Designing a minibinder against a Corynebacterium phospholipase

The target is a phospholipase from Corynebacterium, possibly a single domain of it.

Target sequence: MIYSLETRDMPGYGNWCGPGHSGPGAPINTLDSLCQKHDKCYGSRGYFACSCDRELVQGIRKNRGKFNGVGENAMALAIATYFNSALCNPLA

Starting binder: NIEEYLFKKAKKFIKEIRERRKKEGKSDPSEDFKAFLIAAIYAEEYLEQQGLSEEEAEKILRKILKRLKKLLKEN

In silico complex, binder last:
Amino acid sequence: MIYSLETRDMPGYGNWCGPGHSGPGAPINTLDSLCQKHDKCYGSRGYFACSCDRELVQGIRKNRGKFNGVGENAMALAIATYFNSALCNPLA
Amino acid sequence: NIEEYLFKKAKKFIKEIRERRKKEGKSDPSEDFKAFLIAAIYAEEYLEQQGLSEEEAEKILRKILKRLKKLLKEN
């Protein structure tokens, strides 16, 4: 699958991963469920909570091998890379 | 080489998104995240088209992503 670099939307990432993807609906795969948890974590603890980002990265690492196909694995890697050492709110 | 080609292309894309955001008067970190993810998938698809093994493609993708993350930390 080839994405346009000019594309606003991120097709194929389920209900919870990425900006503008915050449900409703059940997560469609393992990565989507981790994204759902992260979205809800921000809702509960506040935007950019460091604990939420850390849990997302740890969840991706713990679930290696459960991601289906090159696309889901590439997306998981990108998300983990982005949030690893991301600027975040340490008071949450 | 493939890594430099992809990084330069992704860098240009991210700069264009940030310039667009500046023109709109928005400070929206979700656009940086979206651009980062789009660039990652584009790079992965390009690497698959080049016939690289999954391990070779992953190594290159990791290097590109780390370089792009540094770019996002720069103002």

All structures and outcomes here are model-based predictions, and none has been tested experimentally.

Should I expect changing the binder's leucine 37 to tryptophan and glutamate 58 to tyrosine to boost binding?

Prediction: Yes, a boost is likely. In the binder's second helix, Leu37 touches the target's Met10, Met75 and Ala78. Trp37 reaches loop residues Gly12, Tyr13, Cys17, Gly18 and Pro19 as well as helical Met75 and Ile79, and hydrogen-bonds to the backbone of Pro11. Its broad ring probably fills this pocket better. In the third helix, Tyr58 rests on the target's Asn73 and Leu77, where glutamate made little contact. Either substitution could contribute, and both enter the current lead.

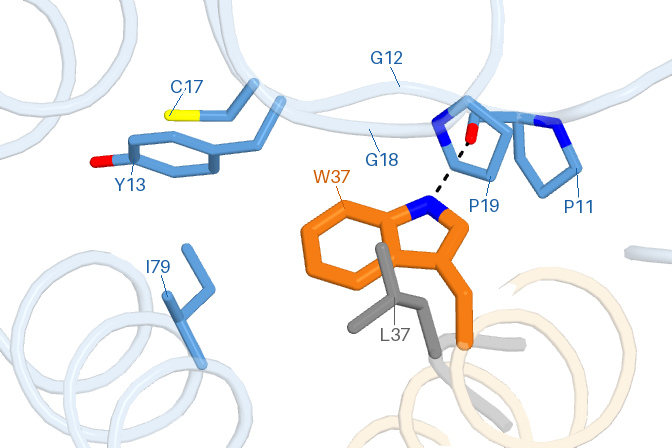
Leucine 37 to tryptophan near target Pro11, Tyr13, Pro19 and Ile79, with the old side chain gray, the new one orange and target residues blue. Here and below, any dashes link polar atoms that lie close in one sampled model; the text follows the consensus of the predictions, so the two can differ.

If you tried proline 29 to valine, tryptophan 37 to serine and leucine 72 to methionine in the binder, what outcome would you anticipate?

Prediction: A large decline in binding. In the current lead, Pro29 contacts the target's Phe48 and Leu72 its Tyr82. The variant cannot be placed reliably, so its contacts are unknown. Tiny serine would plausibly leave the tryptophan's pocket empty.

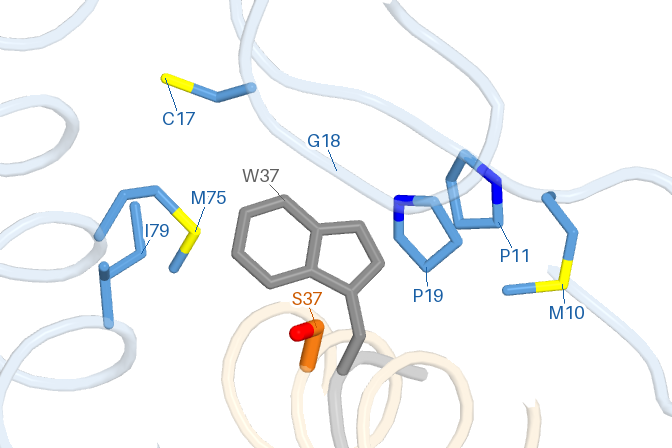
Tryptophan 37 to serine, laid onto the earlier design's pose, near target Pro11, Pro19 and Met75.

Does changing tryptophan 37 to leucine and isoleucine 41 to alanine improve recognition of the target?

Prediction: No, recognition worsens. Leu37 contacts only the target's Met10 and cannot form the ring's hydrogen bond. One helical turn along, Ala41 gives up isoleucine's contact with target Pro11. Shrinking both side chains probably leaves the loop poorly supported.

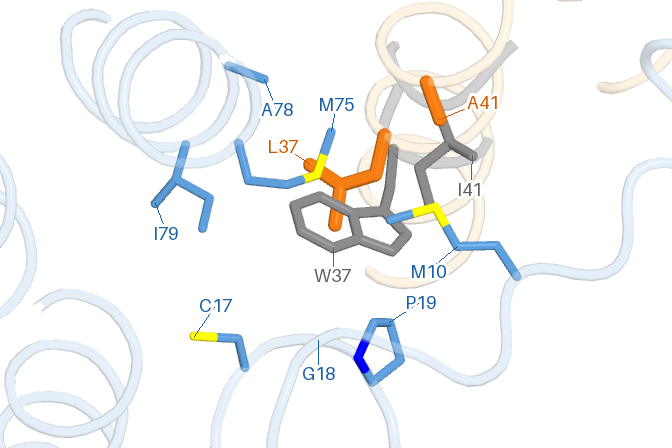
Tryptophan 37 to leucine and isoleucine 41 to alanine, near target Met10, Pro19 and Met75.

Should I expect lysine 8 to glutamate, glutamate 54 to aspartate and arginine 62 to alanine to strengthen binding?

Prediction: No, expect little change. Binder position 8 has no lasting target contact either way, and Asp54 meets the target's Val70 as glutamate does. Ala62 loses most of arginine's contact with target Leu77, which appears dispensable. The current lead stays.

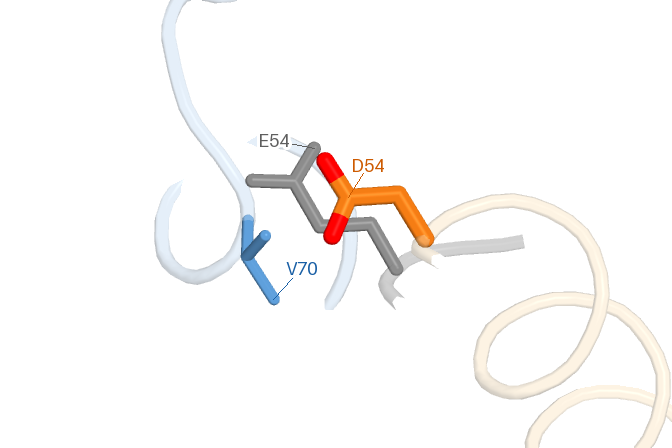
Glutamate 54 to aspartate beside target Val70.

What would you anticipate from serine 30 to glutamate together with tryptophan 37 to leucine?

Prediction: A decline in binding. Binder residue 30 trades the target's Phe48 for Pro19. Leu37 returns to its original partners, losing the Pro11 hydrogen bond and the other loop contacts of tryptophan. The binder's Phe33 also loses a backbone hydrogen bond to target Tyr82, suggesting that tryptophan helps seat the whole helix.

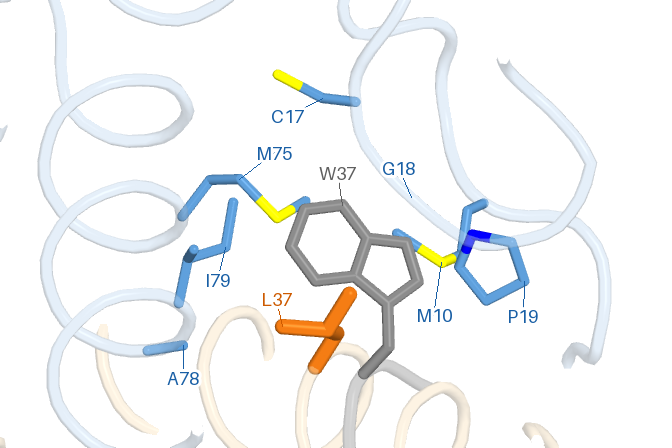
Tryptophan 37 to leucine near target Met10, Met75 and Ala78.

Do isoleucine 17 to phenylalanine, glutamate 54 to lysine and leucine 65 to isoleucine confer better recognition?

Prediction: No, recognition worsens. In the binder's first helix, Phe17 loses isoleucine's contact with target Leu5. Lys54 still touches the target's Val70, and Ile65 keeps Leu77, Ala78 and Thr81. Binder residues 36, 44 and 61 lose contacts along that target helix, hinting at a looser fit, but no single cause stands out.

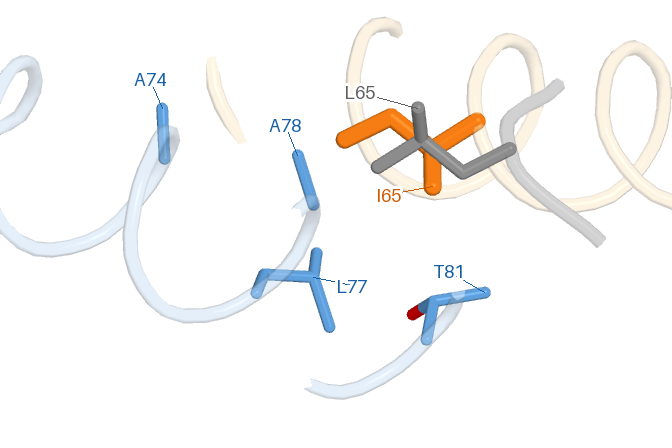
Leucine 65 to isoleucine against target Leu77, Ala78 and Thr81.

Should I expect phenylalanine 13 to leucine and leucine 65 to glutamate to boost binding?

Prediction: No, expect a steep decline. The binder shifts on the target, and Leu13 loses phenylalanine's contact with target Leu5. Glu65 keeps the target's Thr81 but leaves Leu77 and Ala78. A charged group probably suits this nonpolar patch poorly, since burying it means stripping away water.

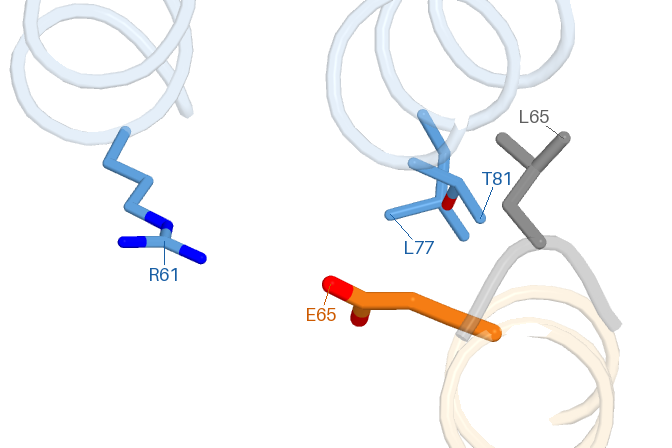
Leucine 65 to glutamate, with the old binder laid onto the new pose, near target Arg61, Leu77 and Thr81.

If you tried glutamate 16 to tyrosine and tryptophan 37 to tyrosine, how would binding respond?

Prediction: A large decline. No dependable binding arrangement emerges, so new contacts cannot be read. The binder's Glu16 has no steady target partner, making position 37 the likelier cause. Tyrosine is aromatic, but its smaller ring and protruding hydroxyl may not fit where tryptophan does.

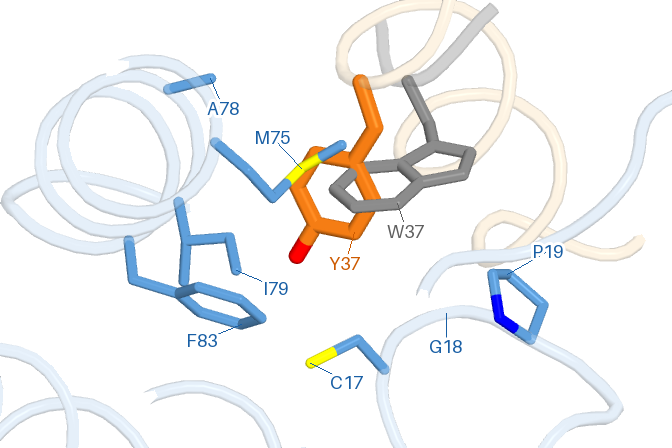
Tryptophan 37 to tyrosine near target Cys17, Pro19, Met75 and Ile79.

Do glutamate 48 to glycine and lysine 66 to glutamate improve recognition?

Prediction: No, recognition is essentially unaffected. The binder's Glu48 only grazes target Val70, so glycine gives up little, and residue 66 skims target Thr81 with either charge. Both appear peripheral, and neither substitution is kept.

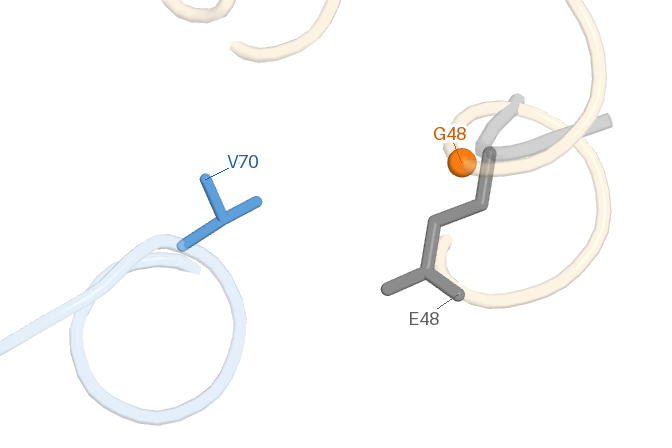
Glutamate 48 to glycine beside target Val70.

Should I expect isoleucine 17 to tyrosine and leucine 61 to isoleucine to strengthen binding?

Prediction: Yes, a boost is likely. Tyr17 leaves the target's Leu5 and just brushes Met10, while Ile61 keeps target Ala74 but loses Leu77. Elsewhere the binder's Ile41 gains target Met75 and its Glu44 gains Gly71, though several contacts with Thr81 disappear. These trades do not clearly explain the gain. Both substitutions join the current lead.

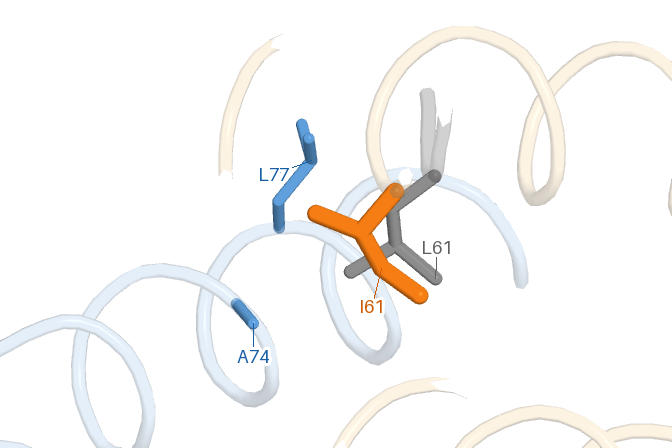
Leucine 61 to isoleucine beside target Ala74 and Leu77.

What outcome would you anticipate from tryptophan 37 to leucine and isoleucine 61 to leucine?

Prediction: A large decline in binding. Leu61 regains the target's Leu77, but Leu37 gives up the Pro11 hydrogen bond and the loop contacts through Pro19. The binder's Lys34 and Ile38 also lose their hold on Pro19 and Pro11. Loosening of this loop is the likely cost, although undoing Ile61 may add to it.

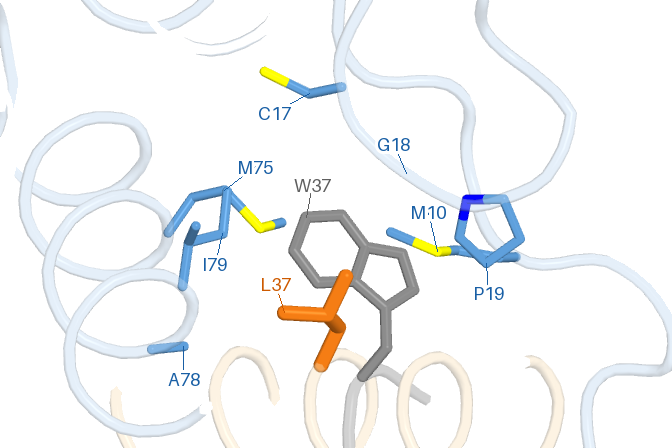
Tryptophan 37 to leucine near target Met10, Pro19, Met75 and Ala78.

Do serine 30 to aspartate and arginine 62 to histidine confer improved recognition?

Prediction: No, recognition stays about the same. Asp30 meets the target's Phe48 more fully than serine does, and His62 takes over arginine's contact with target Leu77. These positions seem tolerant, and the current lead is unchanged.

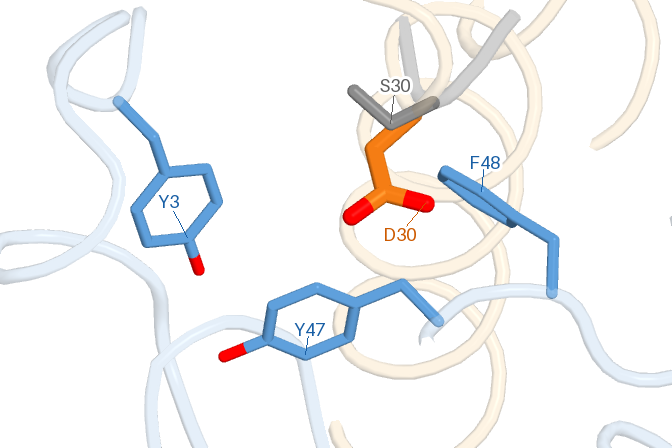
Serine 30 to aspartate near target Tyr3, Tyr47 and Phe48.

Should I expect lysine 26 to serine and alanine 40 to methionine to boost binding?

Prediction: No, expect a decline. Position 26, in a binder loop, has no stable target contact with either residue. Met40 presses on the target's Met75 and Ala78, which alanine scarcely reaches, but the binder's Ile38 loses target Pro11 and its Lys69 loses Tyr82. The added bulk may wedge the surfaces apart.

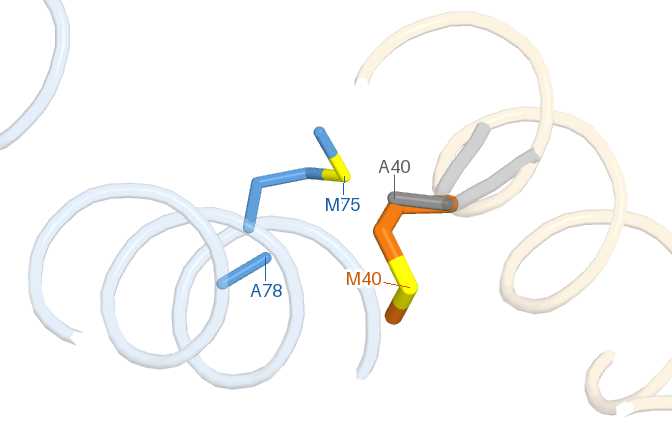
Alanine 40 to methionine against target Met75 and Ala78.

If you tried phenylalanine 33 to threonine and alanine 57 to tyrosine, what would you anticipate?

Prediction: A large decline in binding. Phe33 sits among the target's Pro19, Tyr82 and Phe83. Thr33 keeps only Tyr82, though it adds a hydrogen bond there. Tyr57 gains contact with target Val70 and Ala74, while its neighbor Tyr58 loses target Leu77. The new bond probably cannot replace a ring nestled among other rings, and crowding at 57 may contribute.

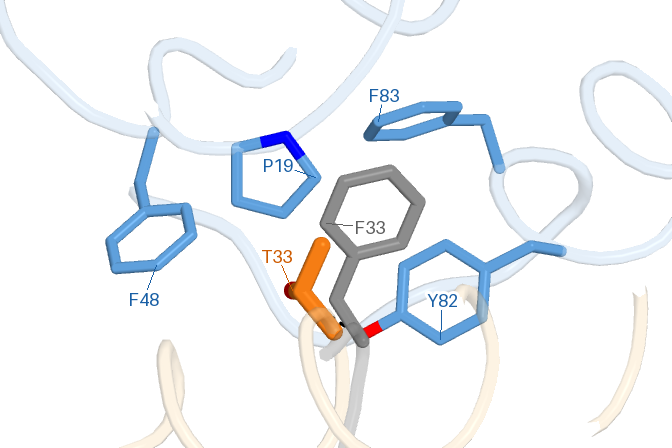
Phenylalanine 33 to threonine among target Pro19, Phe48, Tyr82 and Phe83.

Do tryptophan 37 to phenylalanine and leucine 65 to phenylalanine improve recognition?

Prediction: No, recognition worsens sharply. Phe37 retains much of the pocket but loses the target's Pro11 and Tyr13, and it has no ring NH to donate a hydrogen bond. Phe65 trades target Leu77 for Thr81. Hydrophobic character alone seems insufficient, though the two effects cannot be separated.

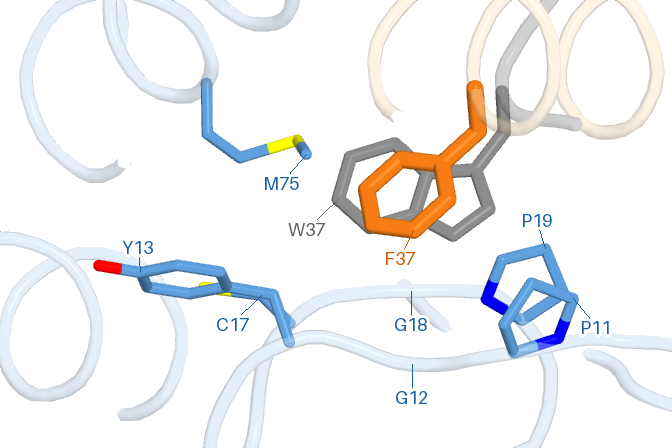
Tryptophan 37 to phenylalanine near target Pro11, Tyr13, Pro19 and Met75.

Should I expect lysine 26 to phenylalanine, glutamate 54 to aspartate and tyrosine 58 to leucine to strengthen binding?

Prediction: Yes, a boost is likely. Leu58 keeps the target's Asn73 and exchanges Leu77 for Val70 and Ala74, a nonpolar spot that plausibly suits a compact side chain. The binder's Phe36 and Leu65 regain target Thr81. Asp54 draws back from target Gly69 and Val70, and Phe26, like lysine, makes no steady contact. Leu58 offers the clearest explanation but is not tested alone. All three enter the current lead.

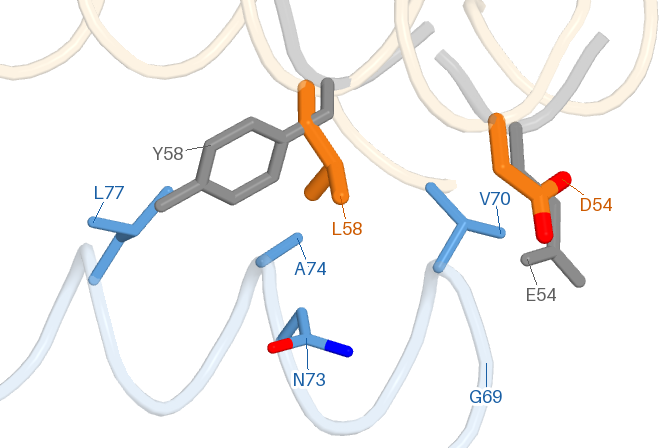
Tyrosine 58 to leucine and glutamate 54 to aspartate, near target Gly69, Val70, Asn73 and Ala74.

What outcome would you anticipate from isoleucine 41 to alanine and lysine 69 to glutamine?

Prediction: A decline in binding. Ala41 keeps the target's Pro11 and gains Tyr3 but loses Met75. Gln69 keeps target Thr81 and hydrogen-bonds to Ser85, yet leaves Tyr82. The lost packing may outweigh the new polar contact.

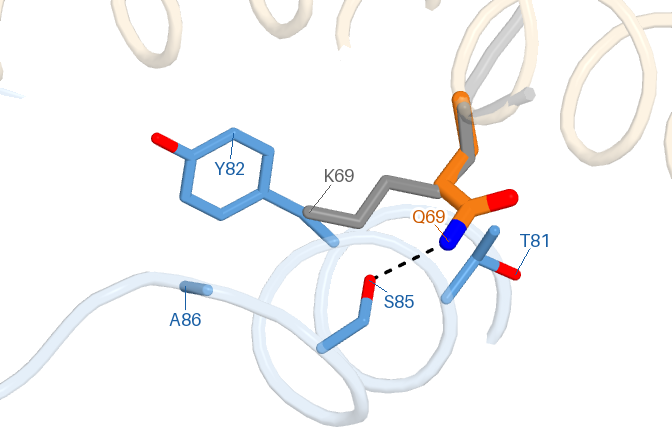
Lysine 69 to glutamine near target Thr81, Tyr82 and Ser85.

Which design comes out best overall?

It is the one carrying Tyr17, Phe26, Trp37, Asp54, Leu58 and Ile61. It is predicted to bind far better than the starting binder, with a confidently modelled interface.

Final binder: NIEEYLFKKAKKFIKEYRERRKKEGFSDPSEDFKAFWIAAIYAEEYLEQQGLSDEEALKIIRKILKRLKKLLKEN

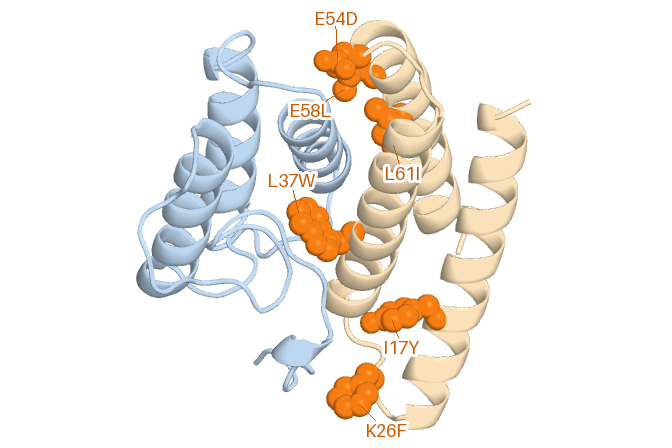
The final complex, with the target pale blue, the binder pale orange and side chains that differ from the start as orange spheres.

What does this target want from a binder?

Above all, the predictions favor tryptophan at binder position 37, filling the space between the target's Pro11 to Pro19 loop and its Met75 and Ile79 while hydrogen-bonding to the Pro11 backbone. Every variant replacing it fares worse, though each carries other substitutions too. They also favor phenylalanine at 33 against target Pro19, Tyr82 and Phe83, supported by the binder's Phe36 on Ala78 and Tyr82 and its Ile41 on Pro11 and Met75.

Along the target helix from Val70 to Tyr82, they favor medium-sized aliphatic side chains, namely the binder's Leu58, Ile61 and Leu65, followed by the long chain of Lys69. Binder positions 30, 48, 62 and 66 appear more forgiving. The predictions argue against smaller residues at 33, 37 or 41, added bulk at 40 or 57, and a charge or ring at 65.